The target is a ubiquitin-like domain-containing protein from Devosiaceae.

Target sequence, possibly a single domain of the protein: MSMQVFEVSIAIPGQAAETLTVQDERSLDKLSTALVDNGFITTEEVRVVWTGIEYQGRTNEYSAVEPVGEIALYAGNVLFVRRLELET

Starting nanobody binder, numbered sequentially like the target: QVQLVESGGGLVQAGGSLRLSCAASGSSVSYGATGWYRQAPGKQRELVAAILNPRNLLYADSVKGRFTISRDNAKNTVYLQMNSLKPGDTAVYYCNLRDVRDGRVHDYWGQGTQVTVSS

Predicted structure:
């Protein structure tokens, strides 16, 4: 099963909204439903880095994904969840 | 402790086919870039084919139309199907995986598998 990758915007009292990236087997619909139904989700935080492979003088770009660790996200702090065009 | 284990190499007549496999552990074939390089005696290691996340495929000009790279994320394995082999394809083939740790890109290499194409 491919993991889906999501950008999550969160609000922390006293701070500007922040964005983090997660990977999860669930679709956007299932992830969002679980967040609302349970009030939170447990998922896996990742970091995404843009980089490239040089071939014949041309940079061939790709996105590299680094697992960070398990994270819980609480519905009261999530502003939006956006699926990215990545798989892992 | 990333490990890459190649298999599927051997001796084959020109015009024949081989399928190489690379089983990865300690990192994922889907986390960045994975692929195949080759090195013939007296030559520099050269790119053969790579899968660049999310879905971009990169092939060396010398193998386009003859070789196909693929991966199976569930098995954490990358494959190279080599068709219409030529003596010039004779080389040690190395699996490569690139991942990121602490924001830095790292390369990992297998031990290599010999492919020999006879006339």
């Amino acid at each position: 099963m491919s993991m889906q990758v999501f950008e999550v915007s969160i609000a922390i009292p006293g701070q500007a909204a922040e964005t983090l990236t997660v990977q999860d087997e669930r679709s956007l619909d299932k992830l969002s439903t679980a967040l609302v139904d349970n009030g939170f989700i447990t998922t896996e935080e990742v970091r995404v880095v843009w980089t490239g492979i040089e071939y014949q003088g041309r940079t061939n770009e790709y996105s590299a994904v680094e697992p960070v660790g398990e994270i819980a996200l609480y519905a009261g702090n999530v502003l939006f969840v956006r699926r990215l065009e990545l798989e892992t | 402790q990333v490990q890459l284990v190649e298999s599927g190499g051997g001796l084959v007549q020109a015009g024949g086919s081989l399928r190489l496999s690379c089983a990865a552990s300690g990192s994922s074939v889907s986390y960045g870039a994975t692929g195949w390089y080759r090195q013939a005696p007296g030559k520099q290691r050269e790119l053969v084919a790579a899968i660049l996340n999310p879905r971009n495929l990169l092939y060396a000009d010398s193998v386009k139309g003859r070789f196909t790279i693929s991966r199976d994320n569930a098995k954490n394995t990358v494959y190279l199907q080599m068709n219409s082999l030529k003596p010039g394809d004779t080389a040690v083939y190395y699996c490569n995986l690139r991942d990121v740790r602490d924001g830095r890109v790292h390369d990992y290499w297998g031990q290599g598998t010999q492919v020999t194409v006879s006339s």

All structures and all shifts in binding here are computed, not measured.

The binder is altered by S30A/P54D/G103L. Its predicted grip is greatly loosened. In the starting design, binder S30 and P54 rest against target T88 and L86, and the backbone of binder G103 hydrogen-bonds to target E66. The candidate has no reliable pose. Acid beside a greasy leucine, or lost glycine flexibility, could be responsible.

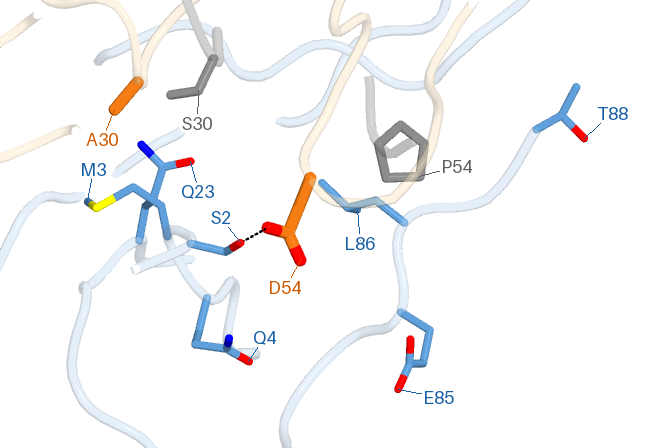
P54D and S30A near target L86 and T88, with old side chains gray, new ones orange and target residues blue. In every panel, a dashed line is a polar contact in that particular model; the text follows the consensus of the predictions, so the two can differ.

Candidate Y31K/A33L/V105E, against the target: a large predicted regression from the incumbent. Binder Y31 hydrogen-bonds to target Q23 and V65, while binder A33 and V105 sit against target Y62 and T51. No dependable complex emerges. Leucine may crowd the tyrosine, and the new charges may be costly to bury.

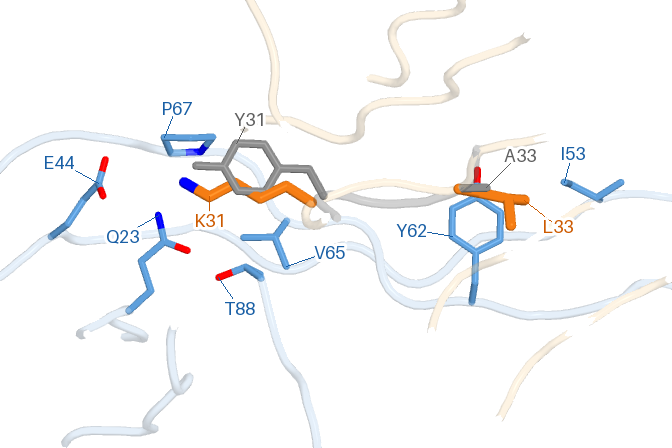
Y31K and A33L laid onto the earlier pose, near target Q23, Y62 and V65.

Should D102I be made, recognition is predicted to deteriorate sharply. Binder D102, in CDR3, bonds through its backbone to target E66, despite their like charges. Removing that repulsion sounds helpful, yet the placement becomes uncertain. Aspartate often stabilizes turns, so branched isoleucine may distort the loop.

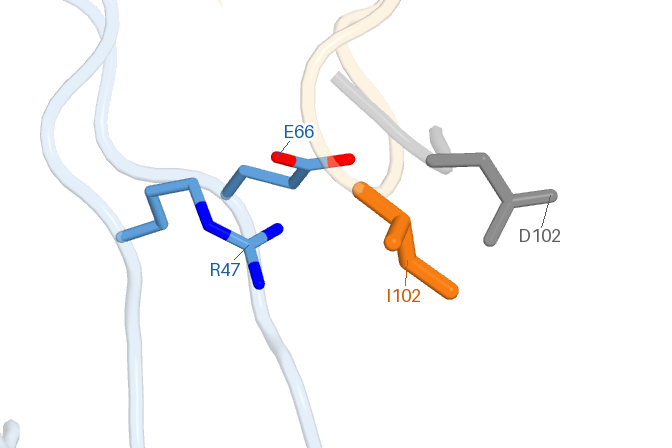
D102I beside target R47 and E66.

The binder is altered by Y31N/P54N/R55G, and its modelled hold weakens greatly. The changes remove the binder's ring against target P67 and T88, its proline against target L86, and its salt bridge to target E87. With no trustworthy pose, the cost cannot be divided among them.

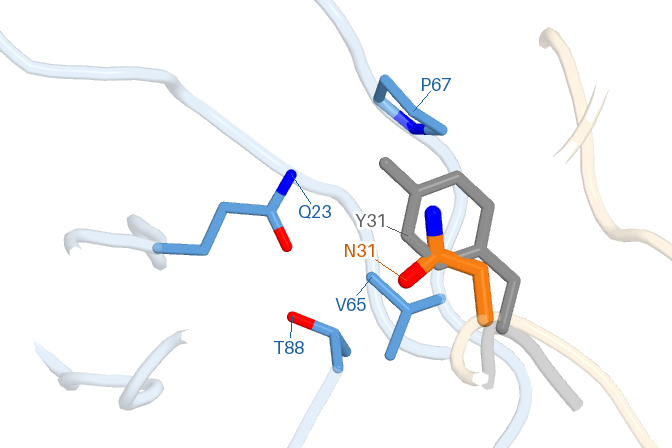
Y31N laid onto the earlier pose, near target Q23, V65, P67 and T88.

Candidate G32R/L58T/R101H: a steep predicted fall from the incumbent. Binder G32 skims target Y62, S63 and A64, binder L58 lies against target Y55 and N60, and binder R101 grazes target E66. The candidate finds no settled position. Arginine may not fit where glycine sits, and threonine offers less nonpolar surface than leucine.

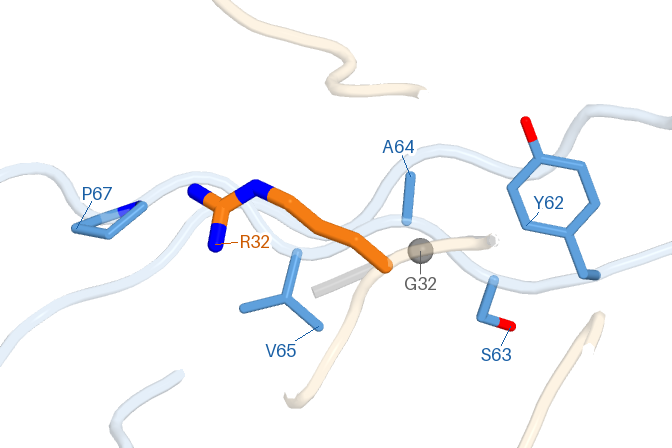
G32R laid onto the earlier pose, against target Y62, S63 and A64.

Should G32A be made alone, recognition is expected to deteriorate. Just a methyl group, added in CDR1 opposite target Y62 to A64, leaves the pose in doubt. This position probably needs glycine's small size or backbone freedom.

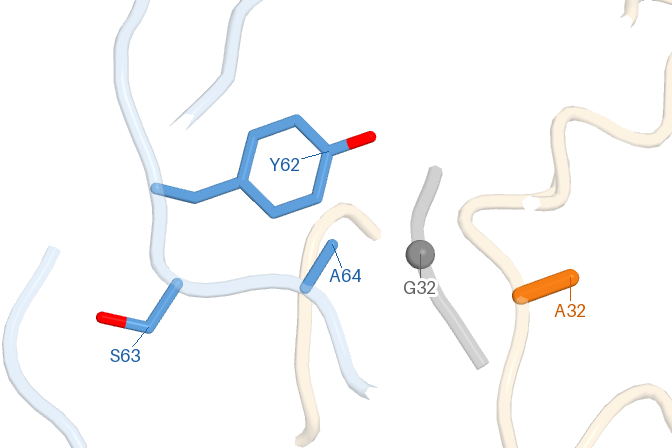
G32A beside target Y62, S63 and A64.

The binder is altered by Y31N alone. Its predicted grip tightens, and this candidate becomes the incumbent. Asparagine gives up tyrosine's contacts with target Q23, P67 and T88, but nestles against target A64 and V65 and hydrogen-bonds to the latter's backbone. Binder G32 and N53 gain bonds to target S63, and binder S30 to target T88. The smaller residue seems to let CDR1 settle against the strand. The earlier loss with Y31N thus probably involved its companions.

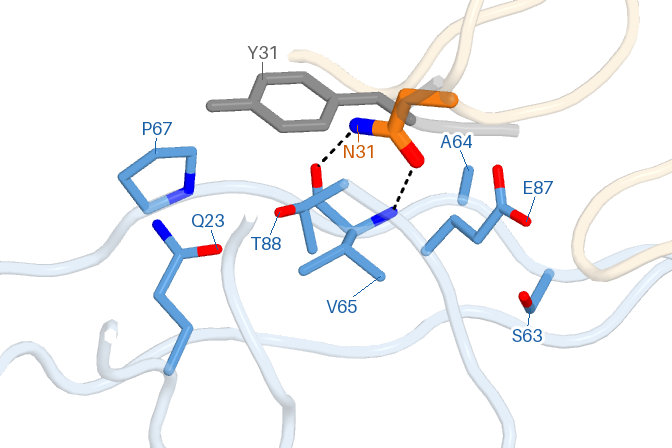
Y31N among target Q23, S63, A64, V65 and T88.

Candidate N53D: a predicted regression from the incumbent. Binder N53, in CDR2, hydrogen-bonds to target S63 and the backbone of target E87. Aspartate only brushes target Y62, and binder S30 and N31 lose contacts too, although binder R98 gains a bond to target G52. A negative side chain that cannot donate hydrogen bonds plausibly sits poorly near target E87.

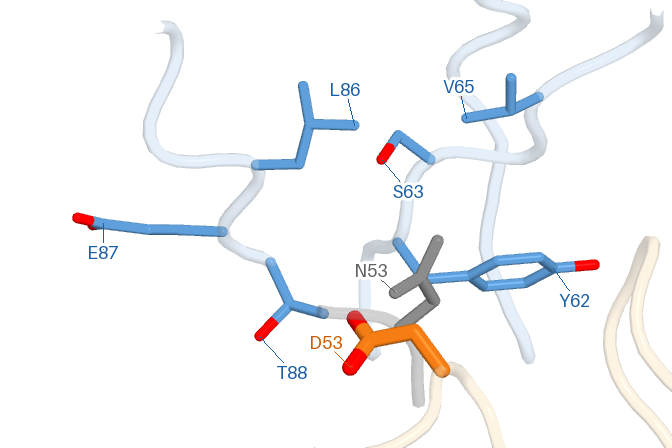
N53D near target Y62, S63 and E87.

Should N53H/P54I/V100Y be made, predicted recognition deteriorates severely. Besides replacing binder N53, this enlarges binder P54, which meets target W50, E85 and L86, and binder V100, which nests among target V49, A64 and E66. No convincing pose results, perhaps because these sites cannot take so much bulk.

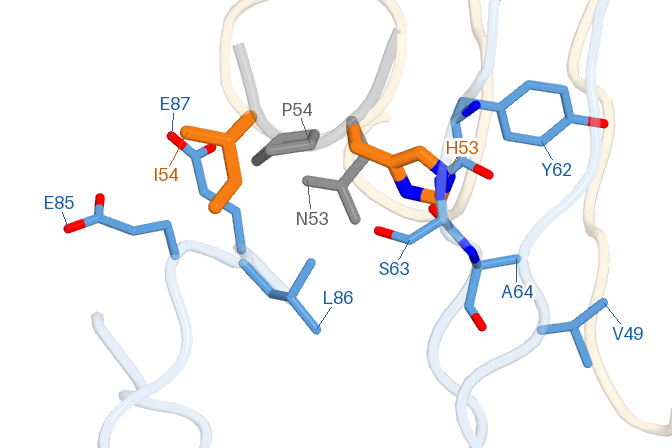
N53H and P54I laid onto the earlier pose, near target S63, L86 and E87.

The binder is altered by Y59F/R101V/V105P. Its computed hold strengthens, and all three changes are carried forward. Binder F59 and V101 remain at the fringes of target Y55 and E66, and binder P105 rests on target T51 as valine did. Binder N53 even loses hydrogen bonds to target S63 and E87. The contacts do not explain the gain, though proline might stiffen CDR3 usefully.

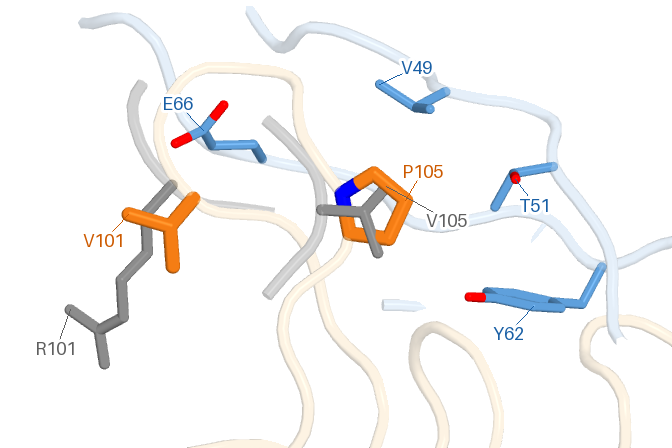
V105P and R101V near target T51 and E66.

Candidate P54V: essentially no predicted difference from the incumbent, which stays. Proline lies against target W50 and L86, whereas valine, which has a backbone NH, pairs with the backbone of target T88. Binder N53 moves against target E87 and T88. Binder S30 loses its bond to target T88, and binder N31 trades its contacts with target A64 and V65 for backbone pairing with V65. Gains and losses appear to cancel.

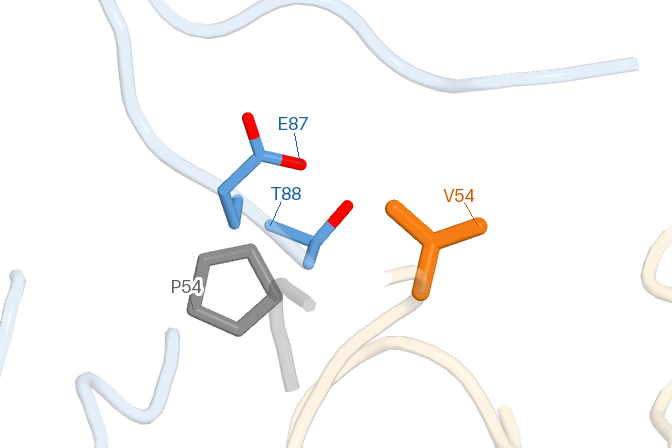
P54V near target E87 and T88, with the old binder laid onto the new pose.

Should D99F be made, recognition is predicted to suffer badly. Binder D99 has only glancing contact with target A64, yet phenylalanine leaves no credible pose. The rigid ring may crowd the interface or reshape CDR3.

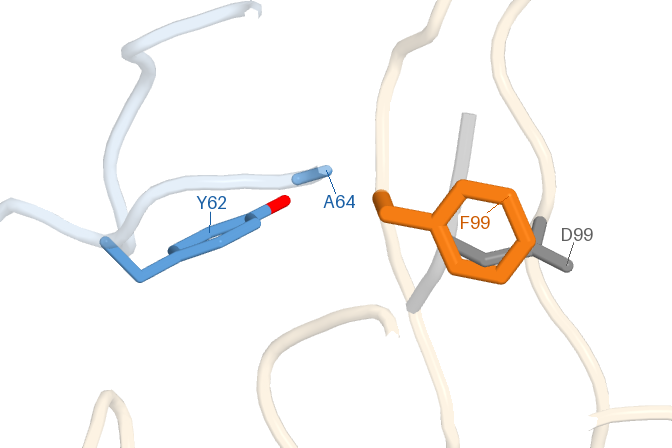
D99F laid onto the earlier pose, near target Y62 and A64.

The binder is altered by R55K/D102E/P105F, and its predicted grip slackens greatly. Binder K55 forms a salt bridge with target E87, where the incumbent's arginine has no lasting contact, and binder E102 keeps the backbone bond to target E66. However, binder F105 hardly reaches target T51, and CDR1 loses its bond to target T88 and its contact with target A64. A new salt bridge evidently need not outweigh disruption elsewhere.

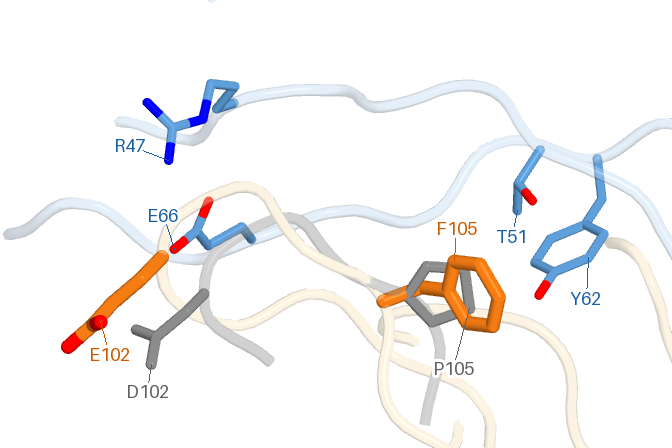
P105F and D102E near target T51 and E66.

Candidate R55K/L58Y/G103Y: a major predicted setback against the incumbent. Tyrosines replace the binder leucine against target N60 and Y55, and the glycine whose backbone bonds to target E66. The pose becomes unreliable. Either ring could be too large, but neither is tested alone.

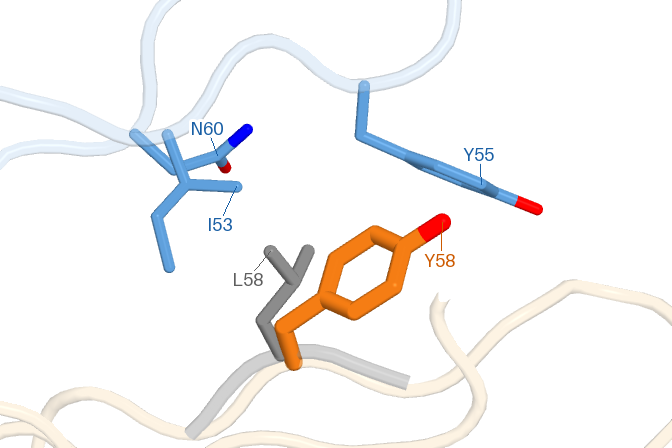
L58Y laid onto the earlier pose, near target I53, Y55 and N60.

Should R55D/V101R/D102E be made, expected recognition falls steeply. No clear pose survives. Binder D55 could repel target E87, and a longer acid at binder 102 could press its charge toward target E66. V101R merely restores the starting residue at the edge of the interface.

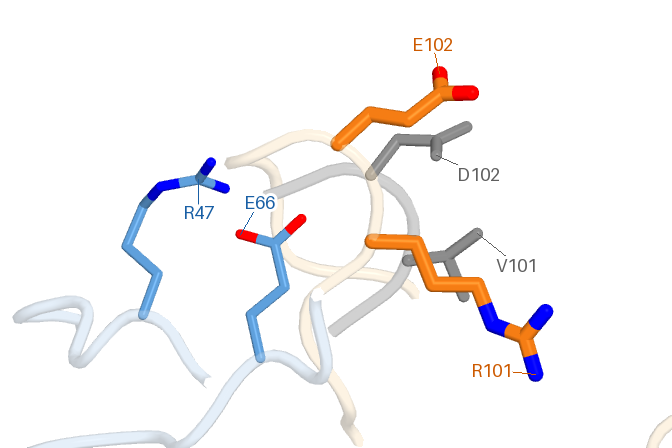
D102E and V101R near target R47 and E66.

The binder is altered by F59I. Its predicted grip stays much as it was, and the change is not kept. Both side chains only graze target Y55, so the ring seems dispensable. Binder N56 gains a hydrogen bond to target E61, while binder D61 loses one to target Y55.

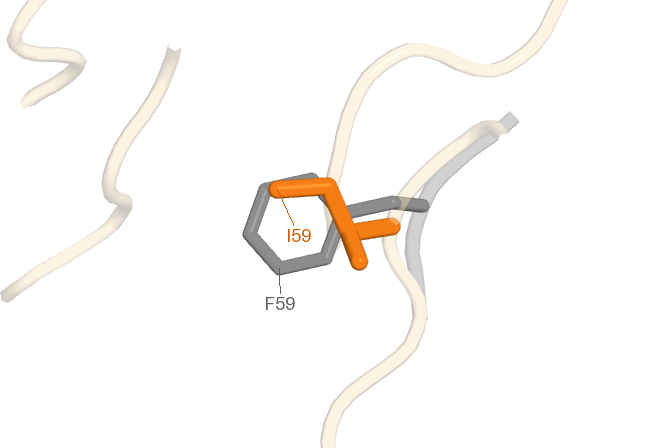
F59I, with no target residue close enough to be drawn.

Candidate S28N/P54V/D99L: a predicted improvement on the incumbent, which it replaces. Binder 28 shifts from skimming target T88 to skimming target M3 and Q23, and binder L99 makes no steady contact. Binder V54 again pairs with target T88, with the same rearrangement of binder S30, N31 and N53. Since P54V alone is neutral, the gain presumably needs one or both other changes, though their contacts do not show why.

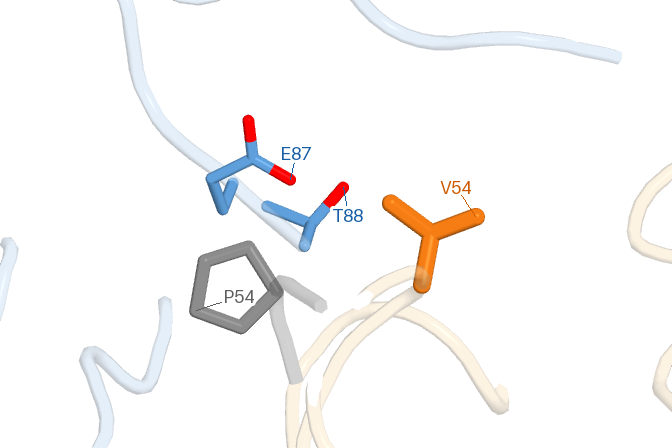
P54V beside target E87 and T88, with the old binder laid onto the new pose.

This last incumbent is the best design overall. It carries S28N/Y31N/P54V/Y59F/D99L/R101V/V105P, has a confidently modelled interface, and is predicted to bind far better than the start.

Final sequence: QVQLVESGGGLVQAGGSLRLSCAASGSNVSNGATGWYRQAPGKQRELVAAILNVRNLLFADSVKGRFTISRDNAKNTVYLQMNSLKPGDTAVYYCNLRLVVDGRPHDYWGQGTQVTVSS

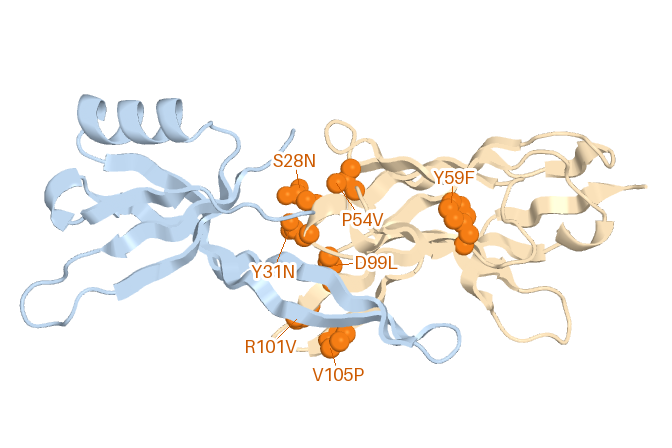
The final complex, target pale blue and binder pale orange, with side chains that differ from the start as orange spheres.

The predictions favor a binder that pairs with exposed target backbone: binder N31 with target V65, and binder V54 with target T88, whose backbone also bonds to binder R71. Asparagine is preferred to tyrosine at binder 31, with glycine beside it at 32. Neutral N53 and positive R55 on the binder suit target E87.

Modest nonpolar side chains cover much of the rest: binder A33 and L52 on target Y62, L52 also on target I53, L47 on target Y55, L58 on target N60, and V100 among target V49, A64 and E66. Binder R98 also leans on target I53. Aspartate at binder 102 is worth keeping despite the charge on target E66.

The clearest things to avoid in the binder are a side chain at 32, acid at 53, phenylalanine at 99 and isoleucine at 102. Added bulk at binder 33, 58, 100, 103 or 105 is also suspect, but is only seen alongside other changes.